Side-chain edits in a minibinder against a PDDEXK-like domain protein

The target was a putative exodeoxyribonuclease 8 PDDEXK-like domain-containing protein from Cytophagales: MNYRSIPRISNSDLTEFKNHIFGYNKKKPVAAFAFGTALHELILEPHKVSELPGNIDLALVQKLALNAKNDKYLRWIVPFSRKEIIKLWEDPATGLALKSKLDIVHKGRIVVDIKSTSCKSLADFLKSSENYDYDRQAAFYLDAIGAKQFLFVAVQKVAPFHIWIVQYYEGGTFIAAGRKKYKTLLREWKRRIDSGQQFKPSTWCQNPENQEGIVNSITGL

The starting binder had 64 residues: MPEDEKNVVSQLVIIDDGRVTIFLSINGGDPVQVDRADLEALLRNEELFTSESRDLLRELHALA

Predicted structure:
Amino acid sequence: MNYRSIPRISNSDLTEFKNHIFGYNKKKPVAAFAFGTALHELILEPHKVSELPGNIDLALVQKLALNAKNDKYLRWIVPFSRKEIIKLWEDPATGLALKSKLDIVHKGRIVVDIKSTSCKSLADFLKSSENYDYDRQAAFYLDAIGAKQFLFVAVQKVAPFHIWIVQYYEGGTFIAAGRKKYKTLLREWKRRIDSGQQFKPSTWCQNPENQEGIVNSITGL
Amino acid sequence: MPEDEKNVVSQLVIIDDGRVTIFLSINGGDPVQVDRADLEALLRNEELFTSESRDLLRELHALA
């Protein structure tokens, strides 16, 4: 089963739900998604990469992956960490079934997430982290495994191609704000299930043979 | 000075309730916590760093 089609709520499903609730008409650029996916695979599991997508700058993604693998801070963490960890978990307040795919988990205590970014400066990236729900993502991932520290690894895809590493603590206000965001969305999601108006993420129905499993997982059957 | 002989920095930024703490590693050396005055001292000798590292030092100085 493809991770995205697992009929459990991910952080990206919460983004789709938020956009649905507020009427945001957000296009997902296919090439930007493909670039980010290729970068993650090249950094984390290069032995599993058989073919790179044809709709992205292949030379750039390979250059950035090499830069990230050679970064002096990441060289201490990535080789000694679990990678691409799928955690299935539940929200204790709502009973909703959740999923998370964690890029890098070090000693069960540190979650590391790789971001490709078009931000032109570290200051712009920090603003993006607060404005674009990166706090929600960090809180969601930390709570999935009970981790204590979250690192963003921002790989700049425009010149000068910096790598920015930013750390947050679980007990800090950034994570507290993110936790409030995701729990608020889950309460609304649960309310809609209870009133017969359940939201269905676009990726859950990509595999027809899983359709009954999707319904059963949502309804708790 | 040739670019391949210039110093390279990498960084870690810790944000704790709005408080910013900056660590630098120069040429893969041990991380050292730096403040605004330390960054200003490095920037006074910015010609010793690659162009990418100079840009990063300026961004960290503005953040510090």

The site centred on a target strand running from Ile163 to Tyr169. The binder's first strand paired with it, through backbone hydrogen bonds from Val13 and Ile15 to target Ile165 and Gln167. The binder's second helix lay against target Ser121, Leu122 and Leu126, and its second strand passed near a target helix carrying Lys72 and Tyr73. Structures and rankings alike were computer predictions, with nothing measured in a laboratory.

1. Changing leucine 56 to asparagine, in the binder's second helix, made the design rank worse than the start. The leucine had only grazed target His162 and Trp164, and the variant could not be placed reliably. Asparagine is polar and a poor helix former, so the cost may have fallen on the helix itself.

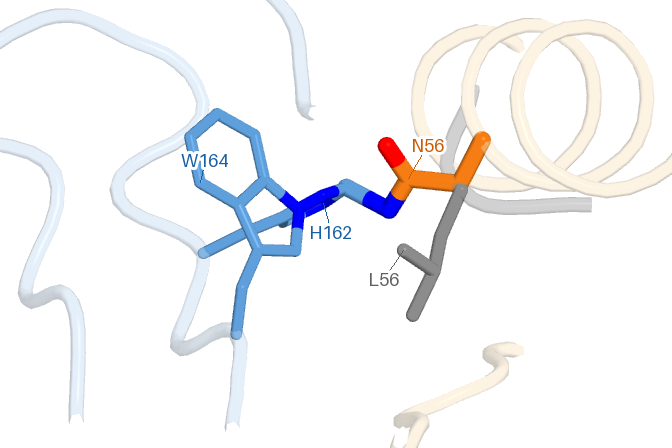
Binder leucine 56 to asparagine beside target His162 and Trp164, with the old side chain gray, the new one orange and the target's residues blue. Here and below, any dashes link polar atoms that lie close in one sampled model; the text counts only contacts that most of the models share.

2. Phenylalanine 23 to valine and leucine 24 to isoleucine, both in the second strand, ranked far better and became the running best. The old residues had brushed target Tyr73, and neither new one touched the target consistently, so direct contacts did not explain the gain. Elsewhere, binder Asp55 acquired a hydrogen bond to target His162. Valine and isoleucine branch at the beta carbon and favor strands, so they may have settled the binder's fold, though their contributions could not be separated.

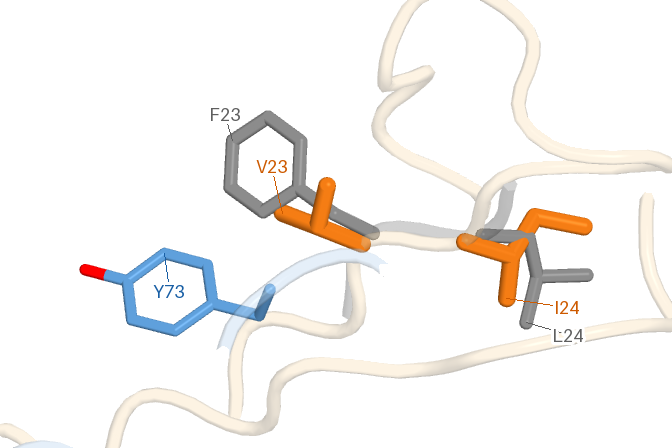
Binder phenylalanine 23 to valine and leucine 24 to isoleucine, near target Tyr73.

3. With isoleucine 15 to tyrosine, the design ranked far worse than the running best. Binder Ile15 had paired its backbone with target Gln167 and rested against Tyr168. No dependable complex emerged with tyrosine, perhaps because the long ring could not fit while the strands stayed paired.

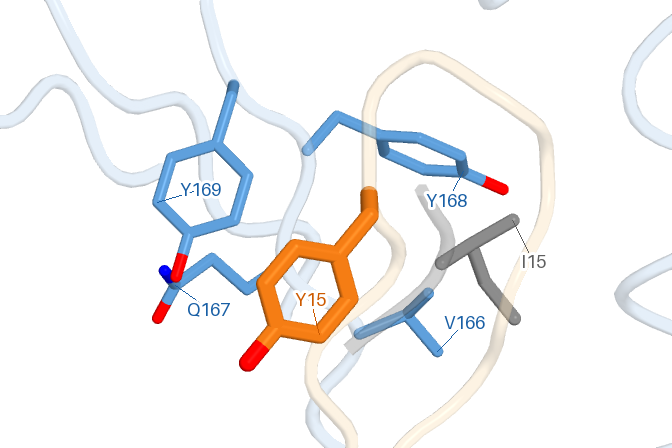
Binder isoleucine 15 to tyrosine, overlaid on the earlier design's pose, with target Val166 through Tyr169.

4. Two edits in the second helix, glutamate 59 to lysine and leucine 63 to tyrosine, together ranked far worse. Binder Glu59 had lain against target Ser121 and Trp164, hydrogen bonding to Trp164 and the Leu122 backbone, while binder Leu63 had met target Leu122 and Leu126. The variant's placement was uncertain. Lysine cannot accept hydrogen bonds as glutamate does, and tyrosine may have crowded the target leucines; either could account for the drop.

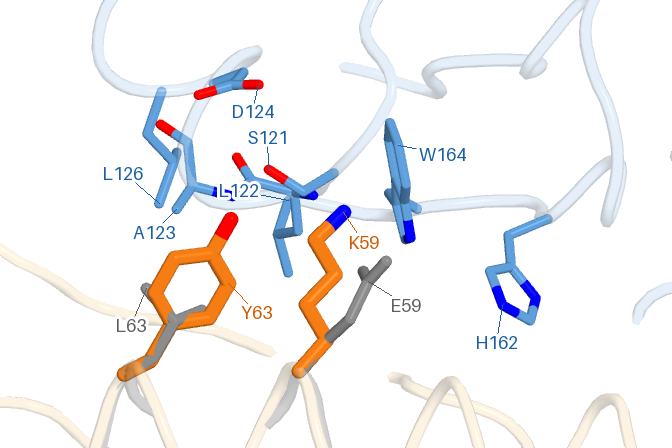
Binder glutamate 59 to lysine and leucine 63 to tyrosine, overlaid on the earlier pose, near target Ser121, Leu122, Leu126 and Trp164.

5. Glutamine 11 to tryptophan, combined with glutamate 59 to histidine, also ranked far worse. Binder Gln11, in the first strand, had made only glancing contact with target Ile163, Trp164 and Ile165. The prediction gave no trustworthy arrangement to inspect. Tryptophan may have been too bulky beside the paired strands, or histidine may have missed glutamate's hydrogen bonds.

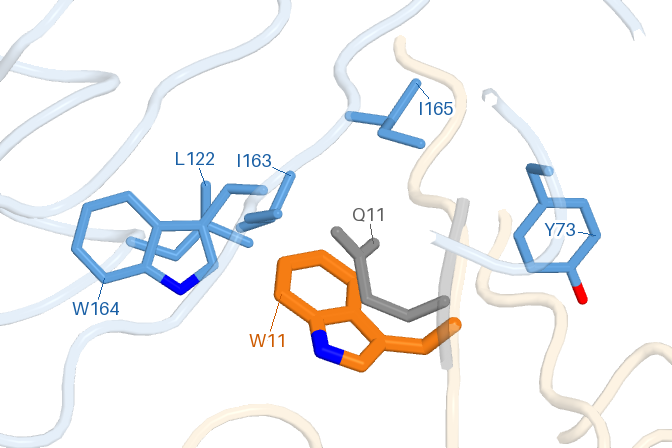
Binder glutamine 11 to tryptophan, with target Tyr73, Leu122 and Ile163 through Ile165.

6. The next design paired glutamine 11 to tryptophan with isoleucine 14 to tyrosine, and ranked far worse. Binder Ile14 had sat against target Gln167 and Tyr169, and with two large rings added to its strand, the binder had no well-defined position. Trp11 was never tried alone, so its share of the loss stayed unknown.

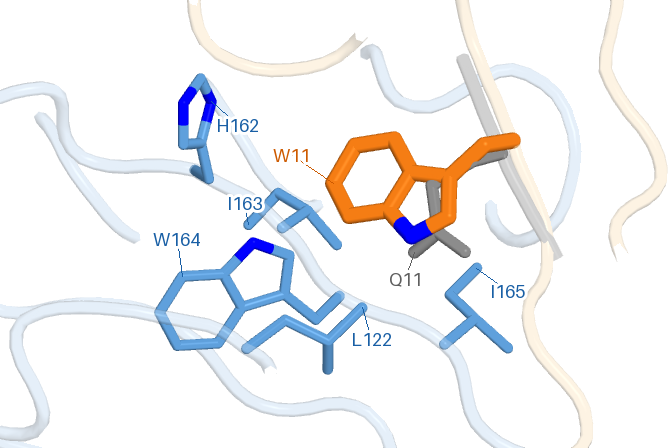
Binder glutamine 11 to tryptophan, superimposed on the earlier pose, with target Leu122 and His162 through Ile165.

7. Aspartate 16 to asparagine and serine 25 to arginine gave a design that ranked far worse. Binder Asp16 had contacted target Tyr169, and binder Ser25 target Lys72; the new contacts could not be read with confidence. Both edits made the binder more positive, and arginine next to a lysine plausibly brought repulsion, but neither edit was isolated.

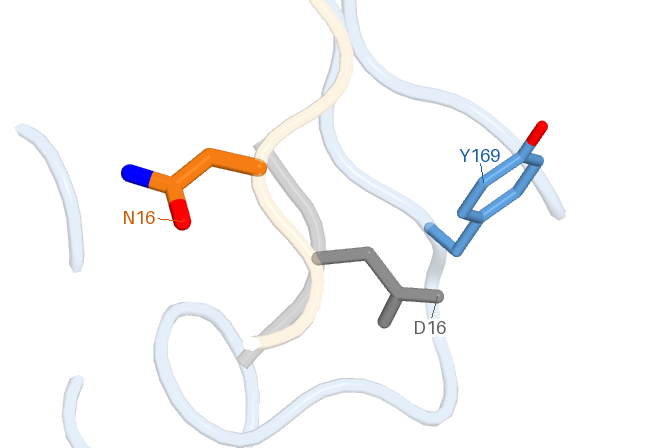
Binder aspartate 16 to asparagine, laid onto the earlier pose beside target Tyr169.

8. Changing leucine 56 to histidine and leucine 63 to isoleucine left the design ranking far worse. In the running best, binder Leu56 touched target His162, and binder Leu63 covered target Leu122 and Leu126. The variant found no convincing position. Both replacements suit a helix less well than leucine, and isoleucine offers a different shape despite its equal size, so helix stability or packing may have suffered.

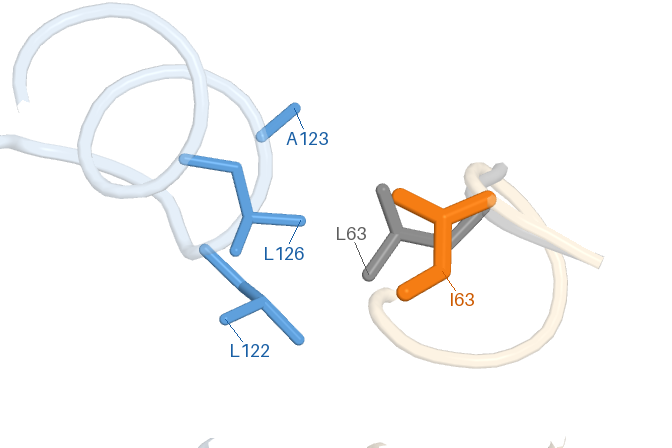
Binder leucine 63 to isoleucine, with target Leu122, Ala123 and Leu126.

9. Serine 25 to tryptophan, in the second strand, ranked better and was carried into the running best. Serine had touched only target Lys72, whereas tryptophan reached Tyr73 as well. The hydrocarbon stem of a lysine and a tyrosine ring offer a nonpolar surface, which the indole probably covered better than a small hydroxyl could.

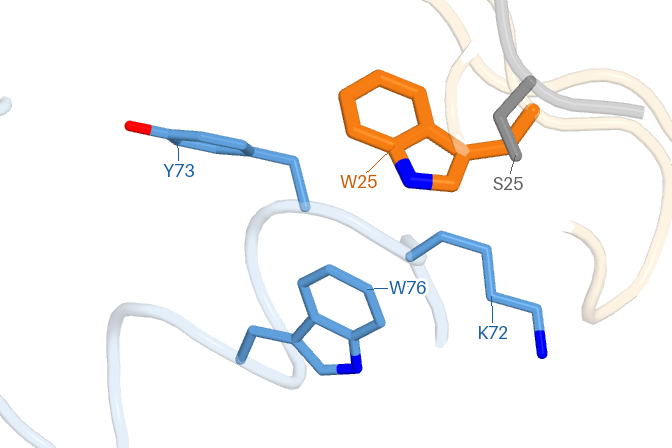
Binder serine 25 to tryptophan, with target Lys72, Tyr73 and Trp76.

10. Tryptophan 25 to valine ranked about the same, so tryptophan stayed. Valine also contacted target Lys72 and Tyr73, suggesting that nonpolar character mattered more here than size. Other contacts shifted: binder Ser10 gained hydrogen bonds to target Asp71 and the Lys72 backbone, and binder Leu12 met target Tyr73. In exchange, hydrogen bonds from binder Gln11 to the target Ile163 backbone and from binder Asp55 to target His162 disappeared.

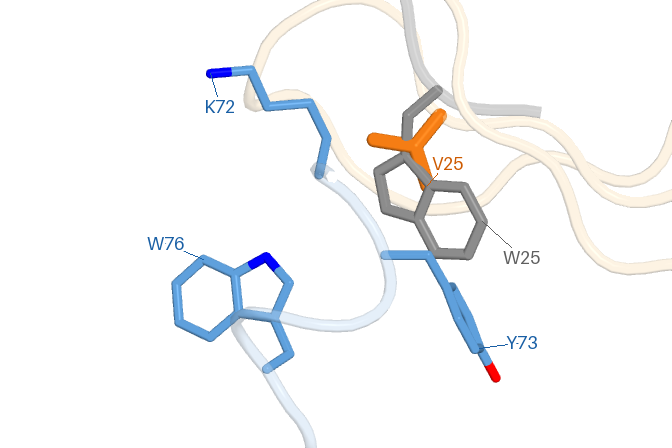
Binder tryptophan 25 to valine, with target Lys72, Tyr73 and Trp76.

11. On its own, isoleucine 14 to phenylalanine ranked far worse. Isoleucine had fitted against target Gln167 and Tyr169, while the variant yielded no reliable complex. Since phenylalanine is also hydrophobic, this position probably depended on isoleucine's compact, strand-favoring shape, which would fit the result with tyrosine in design 6.

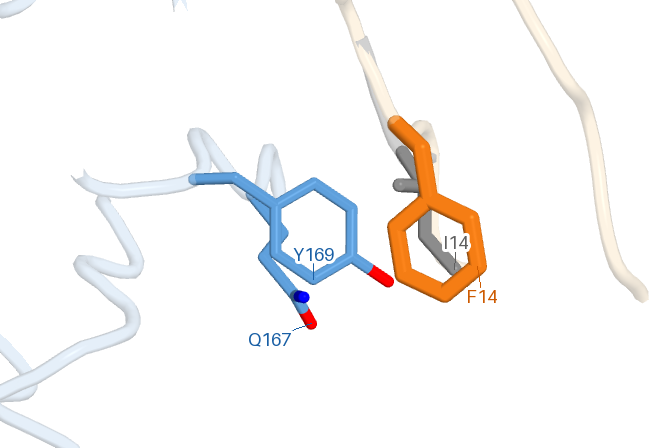
Binder isoleucine 14 to phenylalanine, beside target Gln167 and Tyr169.

12. Valine 13 to leucine with isoleucine 15 to threonine ranked far worse. These binder positions had supplied the backbone hydrogen bonds to target Ile165 and Gln167, and after the edits the binder's location was unresolved. Side chains can influence backbone pairing: leucine gave up beta branching, and threonine put a hydroxyl where isoleucine had met target Tyr168. Either may have loosened the strand.

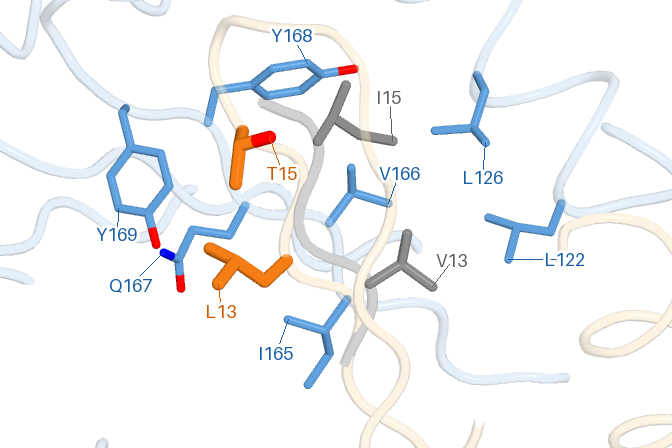
Binder valine 13 to leucine and isoleucine 15 to threonine, overlaid on the earlier pose, with target Leu122, Leu126 and Ile165 through Tyr169.

13. A design with isoleucine 14 to serine and glutamate 59 to aspartate ranked far worse too. Its geometry was too uncertain to interpret. Serine presumably offered little surface to target Gln167 and Tyr169. Aspartate kept the charge but, being one carbon shorter, may not have reached target Trp164 or the Leu122 backbone.

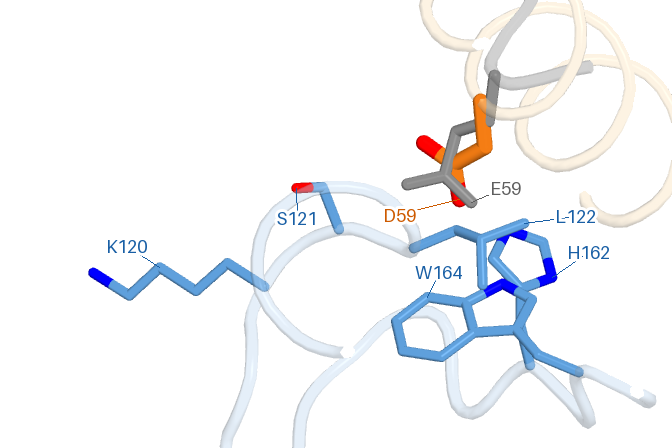
Binder glutamate 59 to aspartate, near target Ser121, Leu122 and Trp164.

14. Glycine 28 to tryptophan, in a loop, and glutamate 59 to leucine together ranked far worse. Glycine had scarcely reached target Lys72, and tryptophan now leaned on both Lys72 and Arg75. Binder Leu59 still touched target Ser121 but lacked the hydrogen bonds to Leu122 and Trp164, and binder Asp55 lost its bond to target His162. The added packing apparently did not offset the missing polar contacts, or the loop may have needed glycine's flexibility.

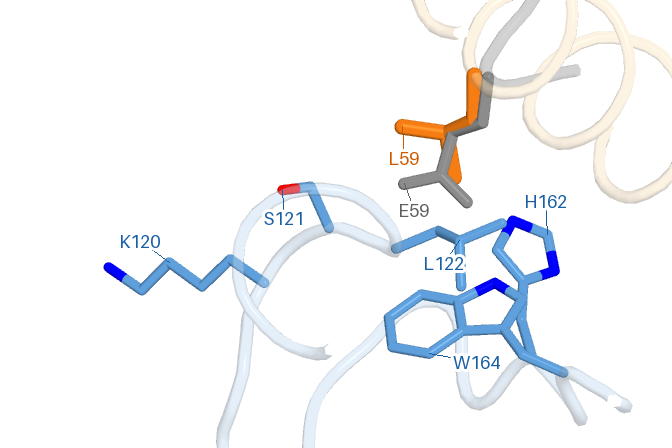
Binder glutamate 59 to leucine, near target Ser121, Leu122, His162 and Trp164.

15. Glutamate 52 to alanine and glutamate 59 to glutamine, both in the second helix, ranked better and became the running best. Binder position 52 only skimmed target Pro160 and His162, before and after. Binder Gln59 kept the contact with target Ser121 and the hydrogen bond to the Leu122 backbone, though not the one to Trp164. Binder Asp17 gained packing against target Thr173, while binder Leu56 lost its packing against target His162. Glutamine's similar reach and ability to accept a hydrogen bond probably let it replace glutamate, but the gain could equally have come from alanine's preference for helices.

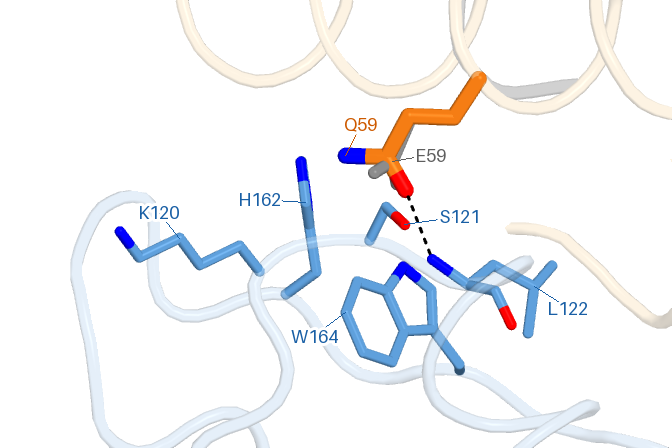
Binder glutamate 59 to glutamine, near target Ser121, Leu122 and Trp164.

Design 15 was the best overall, ranking far better than the start, with a confidently predicted interface. It carried Val23, Ile24, Trp25, Ala52 and Gln59 in this sequence: MPEDEKNVVSQLVIIDDGRVTIVIWINGGDPVQVDRADLEALLRNEELFTSASRDLLRQLHALA

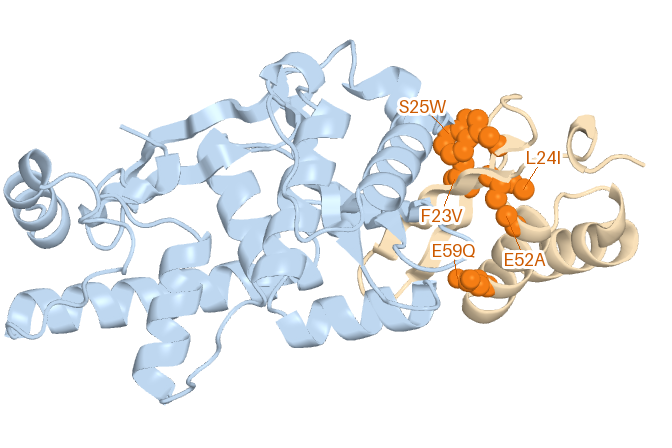
The whole final complex, with the target pale blue, the binder pale orange and the side chains that differ from the start as orange spheres.

Against this target, the predictions favored a binder strand paired with target Ile165 and Gln167 and built from the nonpolar, beta-branched Val13, Ile14 and Ile15. In the final model, binder Ile14 met target Gln167 and Tyr169, and binder Ile15 met target Leu126, Val166 and Tyr168. Binder Gln11, Leu12, Asp16 and Asp17 extended the contact from target Trp164 to Thr173. On the second strand, the predictions preferred a beta-branched pair at 23 and 24, and a nonpolar residue at 25, large or small, facing target Lys72.

In the binder's second helix, the favored designs kept Leu56, set Leu63 against target Leu122 and Leu126, and usually bonded Asp55 to target His162. At 59 they had a hydrogen-bond acceptor long enough to reach the target Leu122 backbone, with no apparent need for a charge. The clearest things to avoid were aromatic rings at 14 or 15 and asparagine at 56. Tryptophan at 11 or 28, arginine at 25, replacements at 13 or 63, and lysine, histidine, aspartate or leucine at 59 also appeared in designs that ranked far worse, but always alongside another edit.